Mutating a minibinder against an IS200/IS605 family transposase

The surface covered by this binder was a stretch of beta sheet, bordered by loops and a helix, on an IS200/IS605 family transposase from the Patescibacteria group. It offered a mixture of hydrophobic, polar and charged side chains.

The target sequence was: MPNKVIWWHGAHSTHRLLYHIVFVPKYRRAVLRGKLTRRIYQLWYECCKVNKWYIHELQILPDHVHMLIQLPPTITPAKAIQYLKSGSSRVIRREYPELEEWLWGDSLWQDGYFAETVGRTNEEAMRQYIRKQWEAEPSSSSGL

The binder was a helical protein of 63 residues that began as: MSRAEELEREIIRKARYLTYIEFLKLFAEIRRAYRRGEISWREFRRLIRRLFKARAEYKRRNQ

This is the structural model for those sequences.
Amino acid sequence: MPNKVIWWHGAHSTHRLLYHIVFVPKYRRAVLRGKLTRRIYQLWYECCKVNKWYIHELQILPDHVHMLIQLPPTITPAKAIQYLKSGSSRVIRREYPELEEWLWGDSLWQDGYFAETVGRTNEEAMRQYIRKQWEAEPSSSSGL
Amino acid sequence: MSRAEELEREIIRKARYLTYIEFLKLFAEIRRAYRRGEISWREFRRLIRRLFKARAEYKRRNQ
């Protein structure tokens, strides 16, 4: 089933605000394998459900996160990213206390992010780009 | 010159025309270098942070 961007309605507005978001983990080992990754997916989808945001594509990789997210005009991408980063860090540290051996209360995520609006003309290209981020680089994995 | 130094200079050189597509290309290049073991995790994070800043600055200057 294709996940097409849906126009949303406010009291006096119709909007379609879609963003390509990238940020990276602060520590290589902590974030992006197995149970932690599955838990972060759950937390971010739950966060979006509560806040009425919508994740169209999400790839959590060992070295970075790519996200295509739809937001209402009442929140900036900067603030939404802040919620996603801080919420996931707080819950993961609580549920996996063994991580504090090297985190020491620090965030899972490096400061800074990339955010770009996505228009209708490049939306499908961006969905495909994000879906393919999980593929290892062919030259690296092939041993070339 | 180290691979990290080459990539850092490439970010600086491209900063004047760091369009969305050029950002994606450079991000992929830095990521490949990390996955090949050519740069460390610390170097990867530093280069990515610099790339994010360069893109943001380009956008501000070019509306």

Each variant was made from the best design so far, which we will call the working design, and compared with it. Every structure, and every gain, loss or tie in binding, was estimated by computation rather than measured.

Given p.Phe27Leu, the first variant was expected to fall far short of the starting design in binding the target. Phe27, on the binder's second helix, had rested against target Val22 and His64. With leucine, the binder could not be placed reliably. Leucine is also hydrophobic, so the site probably needed the reach or flat face of the ring.

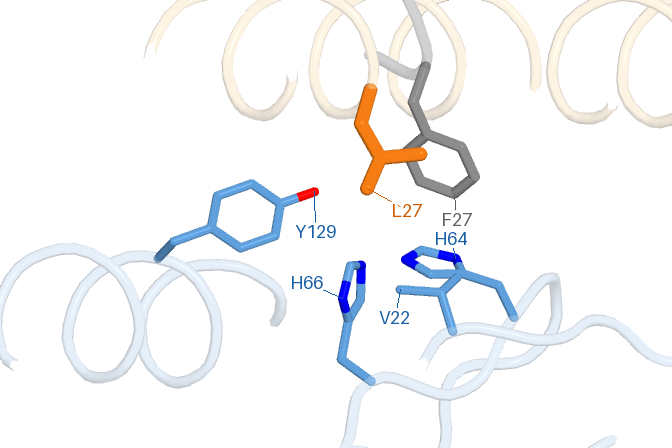
The p.Phe27Leu site, with the old side chain in gray, the new one in orange, and target Val22, His64, His66 and Tyr129 in blue. Throughout, dashed lines are the polar contacts of just the one model drawn; the description keeps to bonds found in a majority of the models.

Together, p.Arg32Glu and p.Arg35Met appeared highly detrimental to predicted binding. On the binder's second helix, Arg32 had made no consistent contact, while Arg35 had grazed target Ala136 and Glu137. The variant had no dependable binding mode. Removing positive charge and adding negative charge near an acidic residue may have hurt, but neither mutation could be blamed individually.

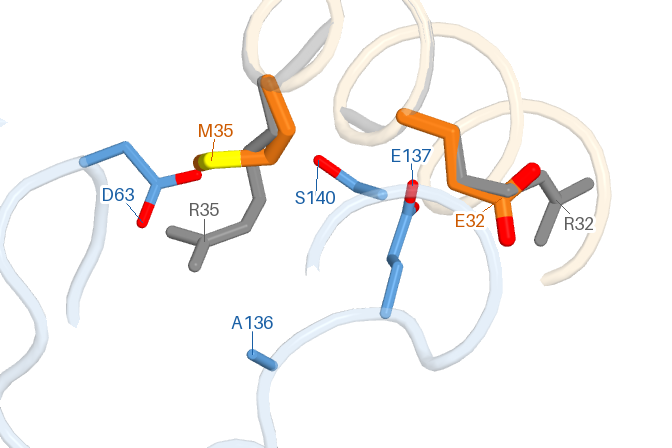
The p.Arg32Glu and p.Arg35Met variant laid onto the earlier pose, with target Asp63, Ala136, Glu137 and Ser140.

With p.Arg36Leu, the model suggested a poorer binder than the working design. Arg36, also on the second helix, had brushed target Ser139 and Ser140. Leucine found no lasting partner, and binder Arg45 lost a hydrogen bond to target Gln110. This polar margin perhaps suited arginine better, and the starting design stayed in place.

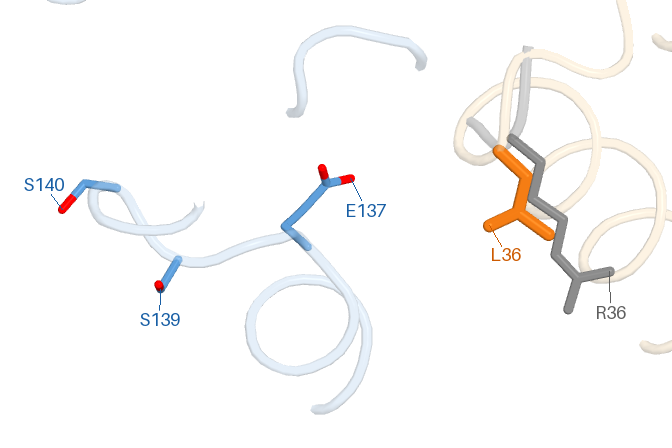
The p.Arg36Leu site with target Glu137, Ser139 and Ser140.

The p.Phe44Trp variant was a keeper, predicted to bind better, and it became the working design. Phe44, on the binder's third helix, had leaned on target Asp63. Tryptophan preserved that packing and added a hydrogen bond to the Asp63 backbone. Its ring carries an NH donor that phenylalanine lacks, which plausibly explained the gain, even though binder Tyr34 lost its hydrogen bond to target Arg28.

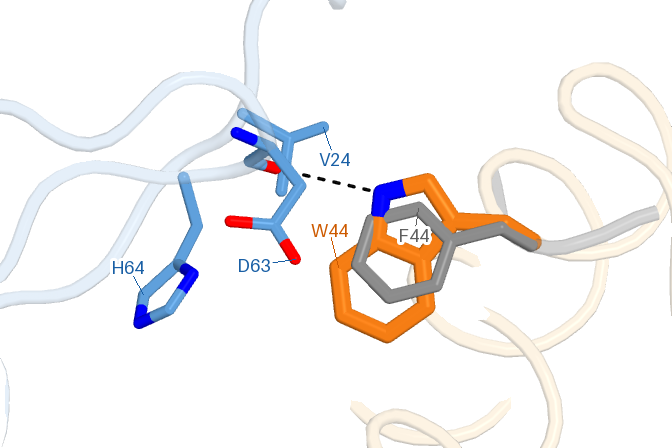
The p.Phe44Trp site with target Val24, Asp63 and His64.

On the next prediction, p.Arg31Leu would make binding much weaker. From the binder's second helix, Arg31 had packed against target Asp63 and His64, formed salt bridges with Asp63 and Glu137, and hydrogen-bonded to Gln133. No convincing complex emerged with leucine, presumably because a short hydrocarbon could offer those polar groups neither charge nor hydrogen bonds.

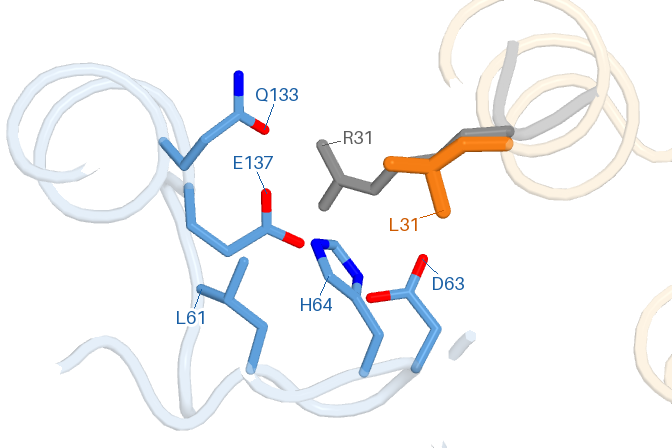
The p.Arg31Leu variant laid onto the earlier pose, with target Asp63, His64, Gln133 and Glu137.

In terms of modelled binding, p.Arg31Gln made the binder far inferior to the working design. Glutamine can form hydrogen bonds, yet the binder's placement was again uncertain. Polarity alone was apparently insufficient: linking target Asp63 and Glu137 seemed to call for arginine's charge, its length, or both.

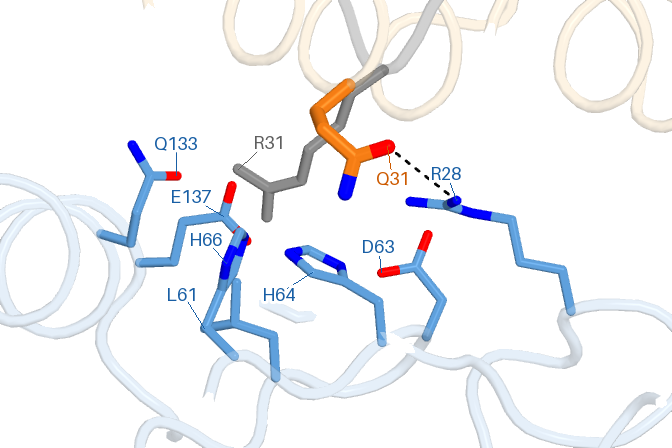
The p.Arg31Gln site with target Asp63, His64, Gln133 and Glu137.

Given p.Leu24Ala, the variant was expected to bind less well than the working design. Leu24, on the binder's second helix, had lain against Tyr129 in the target's helix. Alanine touched target Trp134 instead, and binder Arg31 lost its salt bridge to target Glu137. A methyl group was probably too small to support this edge of the interface as leucine had.

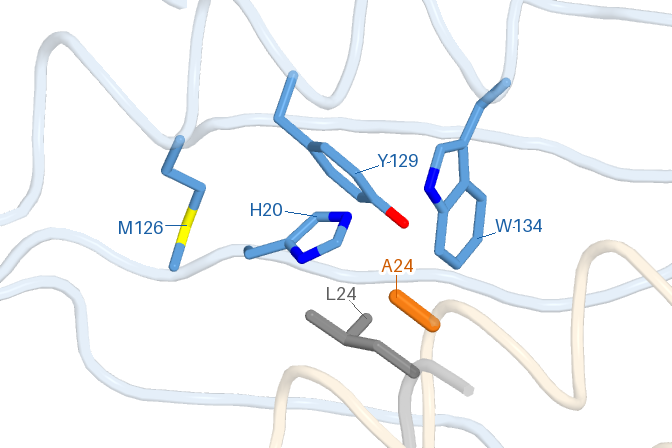
The p.Leu24Ala site with target His20, Met126, Tyr129 and Trp134.

The pair p.Phe23Val and p.Ala28Gly appeared beneficial to computed binding, and both were carried forward. On the binder's second helix, valine kept phenylalanine's contact with target Phe114, while position 28 had no regular partner before or after. Binder Arg35 gained packing against target Pro138, and binder Phe52 lost contact with the target's own Phe23 and Gly112. Smaller residues may have let the helices settle differently, but this variant alone could not apportion the credit.

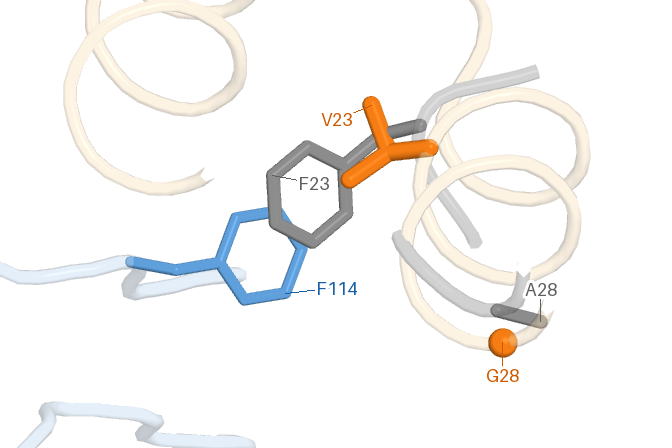
The p.Phe23Val and p.Ala28Gly sites with target Phe114.

With the reversal p.Val23Phe, the prediction was for a much poorer binder than the working design. Either side chain touched target Phe114, and binder Phe52 actually recovered its contacts with target Phe23 and Gly112, so the contacts did not explain the drop. Because Gly28 remained, the comparison did show that valine mattered in this particular sequence, and it was retained.

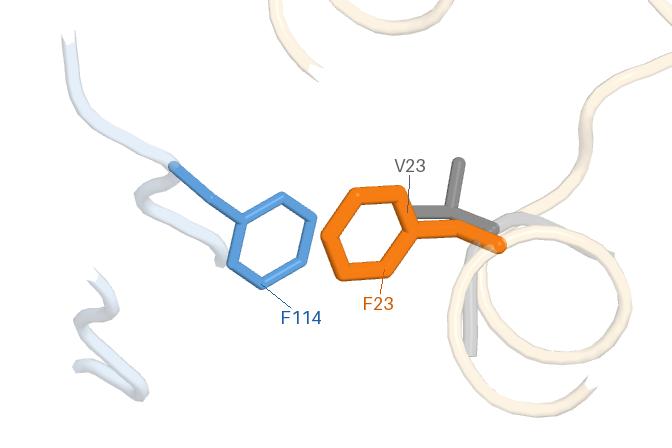
The p.Val23Phe site with target Phe114.

The p.Arg45Tyr variant was one to drop, with far weaker binding predicted. Arg45, on the binder's third helix, had packed against target Lys26 and Gln110, hydrogen-bonding to the backbone of Lys26 and to Gln110. Tyrosine left the binder without a well-defined position. Its rigid, neutral ring probably could not reach between these loops as a flexible arginine did.

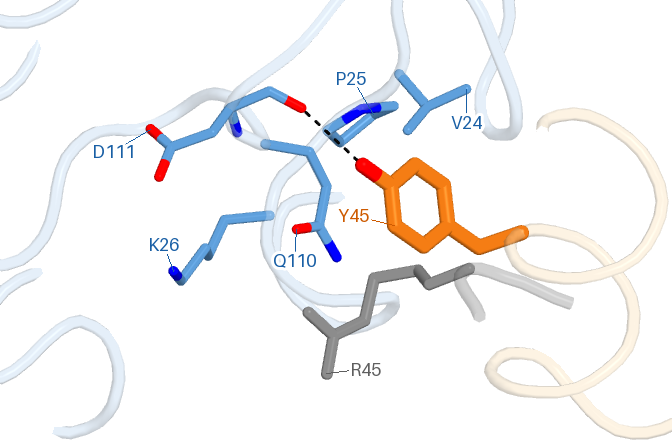
The p.Arg45Tyr site with target Pro25, Lys26, Gln110 and Asp111.

By the calculation, p.Arg31Lys with p.Arg55Lys would weaken binding greatly. Binder Arg31 had paired with target Asp63 and Glu137, while Arg55, on the third helix, had paired with target Glu116 and rested on Phe114. Although both charges were conserved, no trustworthy arrangement was found. Arginine's longer reach or broad guanidinium group seemed to matter at one or both positions.

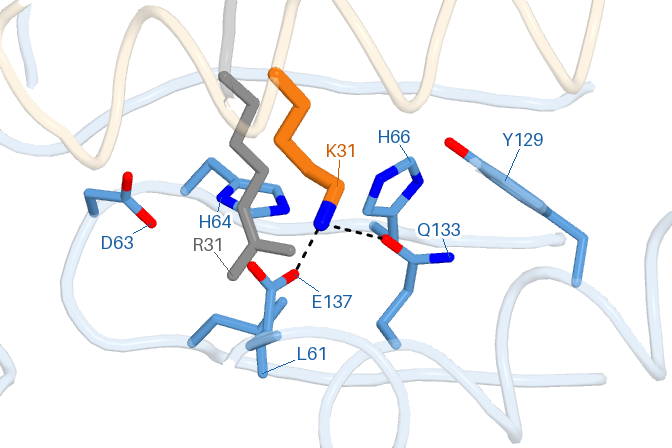
The p.Arg31Lys site with target Asp63, His64, Gln133 and Glu137.

As for binding the target, p.Arg55Tyr was computed to leave the binder about level with the working design. Tyrosine kept the packing against target Phe114 and replaced the salt bridge to Glu116 with packing and a hydrogen bond. The exchange looked roughly even, so Arg55 stayed. This tolerance hinted, without proving it, that position 31 had been the trouble in the double lysine variant.

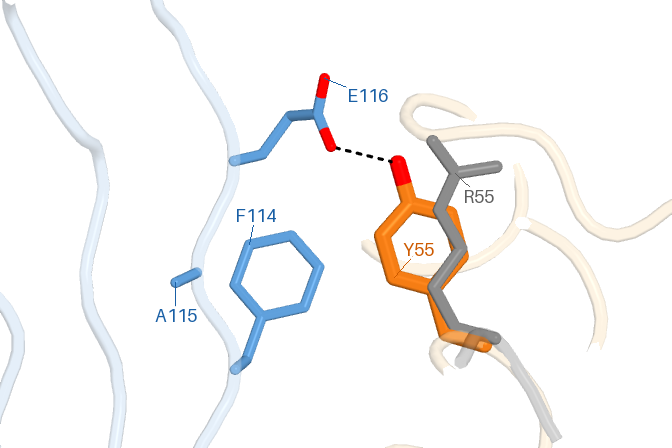
The p.Arg55Tyr site with target Phe114, Ala115 and Glu116.

Given p.Tyr20Leu, binding was expected to fall far below that of the working design. Tyr20, on the binder's second helix, had hydrogen-bonded to target His20 and nestled against Phe114, Glu116 and Met126. Leucine still met Phe114 and Glu116 but reached neither His20 nor Met126. Tyrosine's ring and hydroxyl probably served together to span the target's sheet and helix.

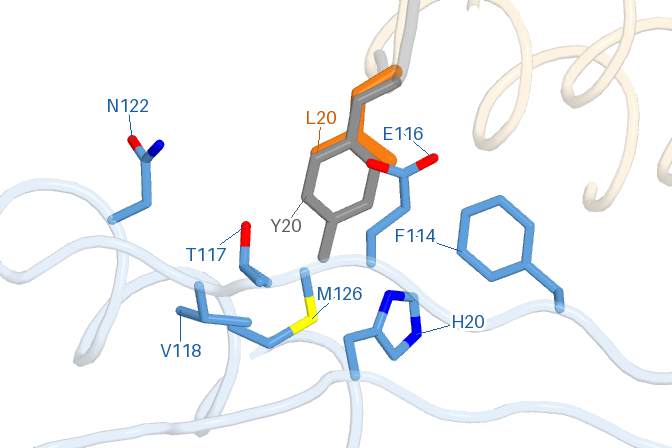
The p.Tyr20Leu site with target His20, Phe114, Glu116 and Met126.

The mutation p.Gly28Asp appeared severely detrimental to modelled binding. Gly28 of the binder had made no persistent contact, yet with aspartate the complex could not be predicted with confidence. No lost contact at this position accounted for that. One possibility was that a larger, negatively charged group fitted poorly near the target's helix, where alanine and glycine had both been accommodated.

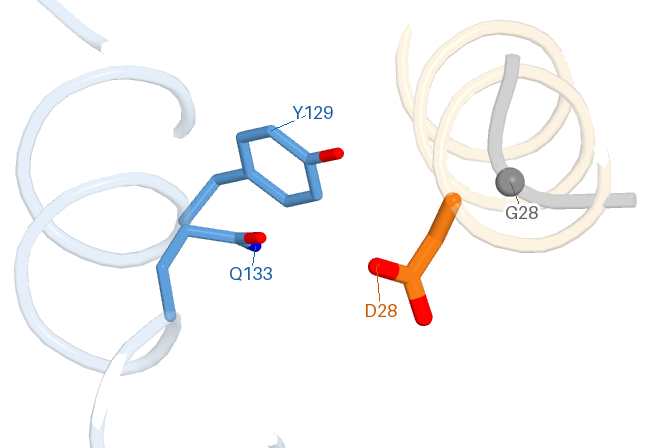
The p.Gly28Asp site with target Tyr129 and Gln133.

With p.Arg45Lys, the likely result in the model was a poorer binder than the working design. Lysine kept the hydrogen bond to the backbone of target Lys26 but gave up the packing there and all contact with Gln110. Binder Trp41 also lost its hydrogen bond to that backbone, and binder Arg35 came away from target Pro138. A flexible, positive side chain seemed to do only part of arginine's job.

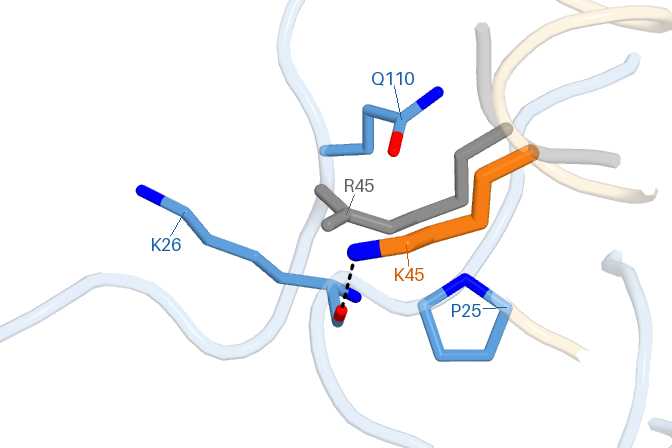
The p.Arg45Lys site with target Pro25, Lys26 and Gln110.

The p.Arg49Met variant was one to keep, with stronger predicted binding, and became the working design. On the binder's third helix, Arg49 had touched only target Gln110, whereas methionine also reached Val24 and Gly112. A flexible, nonpolar chain plausibly suited this partly hydrophobic spot. Elsewhere, binder Arg35 gained a salt bridge to target Glu137, while the backbone of binder Arg45 lost its hydrogen bond to target Gln110.

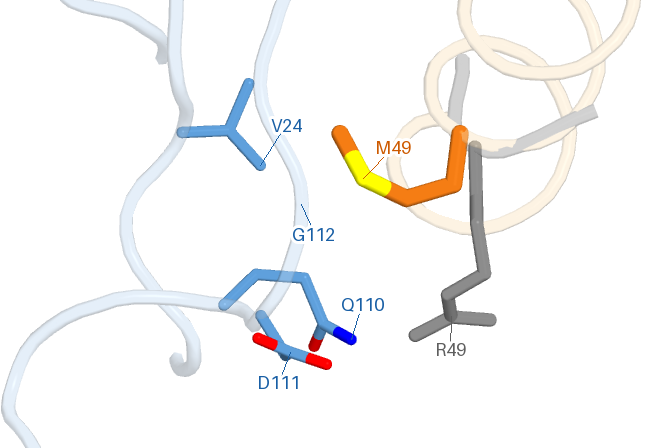
The p.Arg49Met site with target Val24, Gln110, Asp111 and Gly112.

Predicted in this new background, p.Val23Phe would make binding little different. Both residues again contacted target Phe114, and binder Arg45 lost a hydrogen bond to target Gln110. Val23 was retained. The same mutation had been very costly before Met49 arrived, so the preference depended on the surrounding sequence, for reasons the contacts did not reveal.

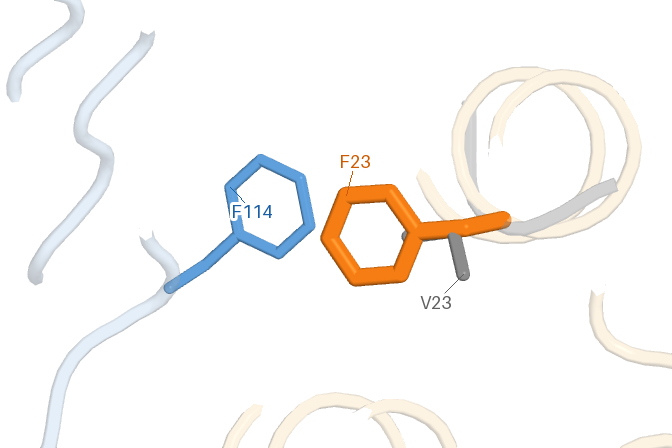
The p.Val23Phe site with target Phe114.

In terms of expected binding, repeating p.Arg31Leu left the binder far inferior to the working design. The binder shifted on the target, and leucine only skimmed target His64, losing arginine's links to Asp63, Glu137 and Gln133. Improvements elsewhere had apparently not made that polar network dispensable.

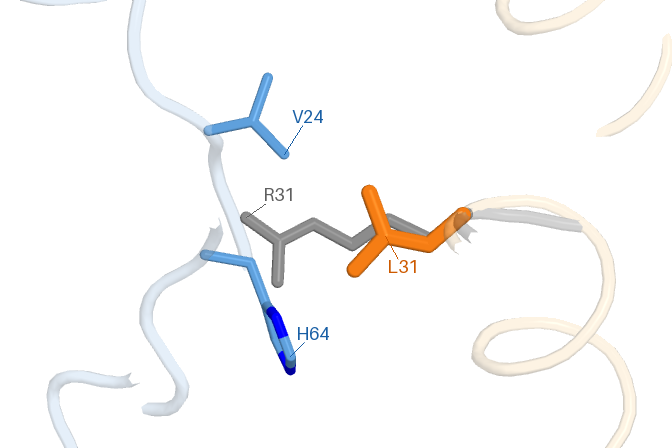
The p.Arg31Leu site, with the old binder laid onto the new pose beside target Val24 and His64.

Given p.Arg55Tyr again, the variant was expected to roughly equal the working design in binding. Here Arg55 had contributed only a salt bridge to target Glu116. Tyrosine hydrogen-bonded to that residue and packed against both it and Phe114, which presumably offset the missing charge. The mutation was not carried forward.

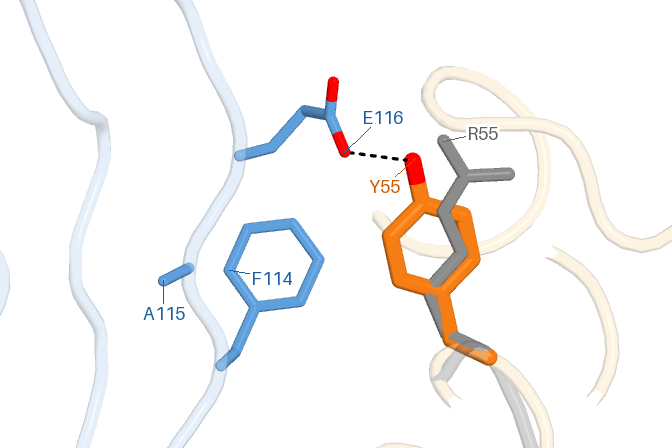
The p.Arg55Tyr site with target Phe114, Ala115 and Glu116.

The best design overall combined p.Phe23Val, p.Ala28Gly, p.Phe44Trp and p.Arg49Met. It was predicted to bind far better than the starting design, and its interface was modelled with confidence.

Its sequence was: MSRAEELEREIIRKARYLTYIEVLKLFGEIRRAYRRGEISWREWRRLIMRLFKARAEYKRRNQ

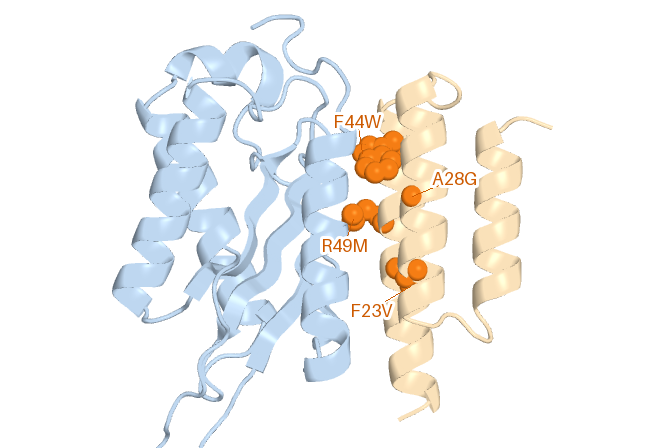
The whole final complex, with the target in pale blue, the binder in pale orange, and side chains that differ from the start as orange spheres.

So what did this target want from a binder? At the polar rim, the predictions favored arginine at binder position 31, facing target Asp63, Gln133 and Glu137, and arginine at 45, between target Lys26 and Gln110. Toward the sheet they favored aromatics: Tyr20 reaching target His20 and Met126, and Phe27 covering target Val22 and His64. They also preferred Leu24 against target Tyr129, the ring donor of Trp44 at the backbone of target Asp63, and nonpolar Met49 beside target Val24. Binder Trp41, Phe52 and Lys59 took part in the interface too, but were never varied.

Binder position 55 accepted arginine or tyrosine, each engaging target Glu116, and valine was the safer choice at 23 alongside Gly28. The predictions argued against shrinking the side chains at 20, 24 or 27, placing aspartate at 28 or leucine at 36, and combining glutamate at 32 with methionine at 35. Most consistently, they disfavored replacing Arg31 or Arg45: every variant that did so was computed to bind less well, even when it kept the positive charge.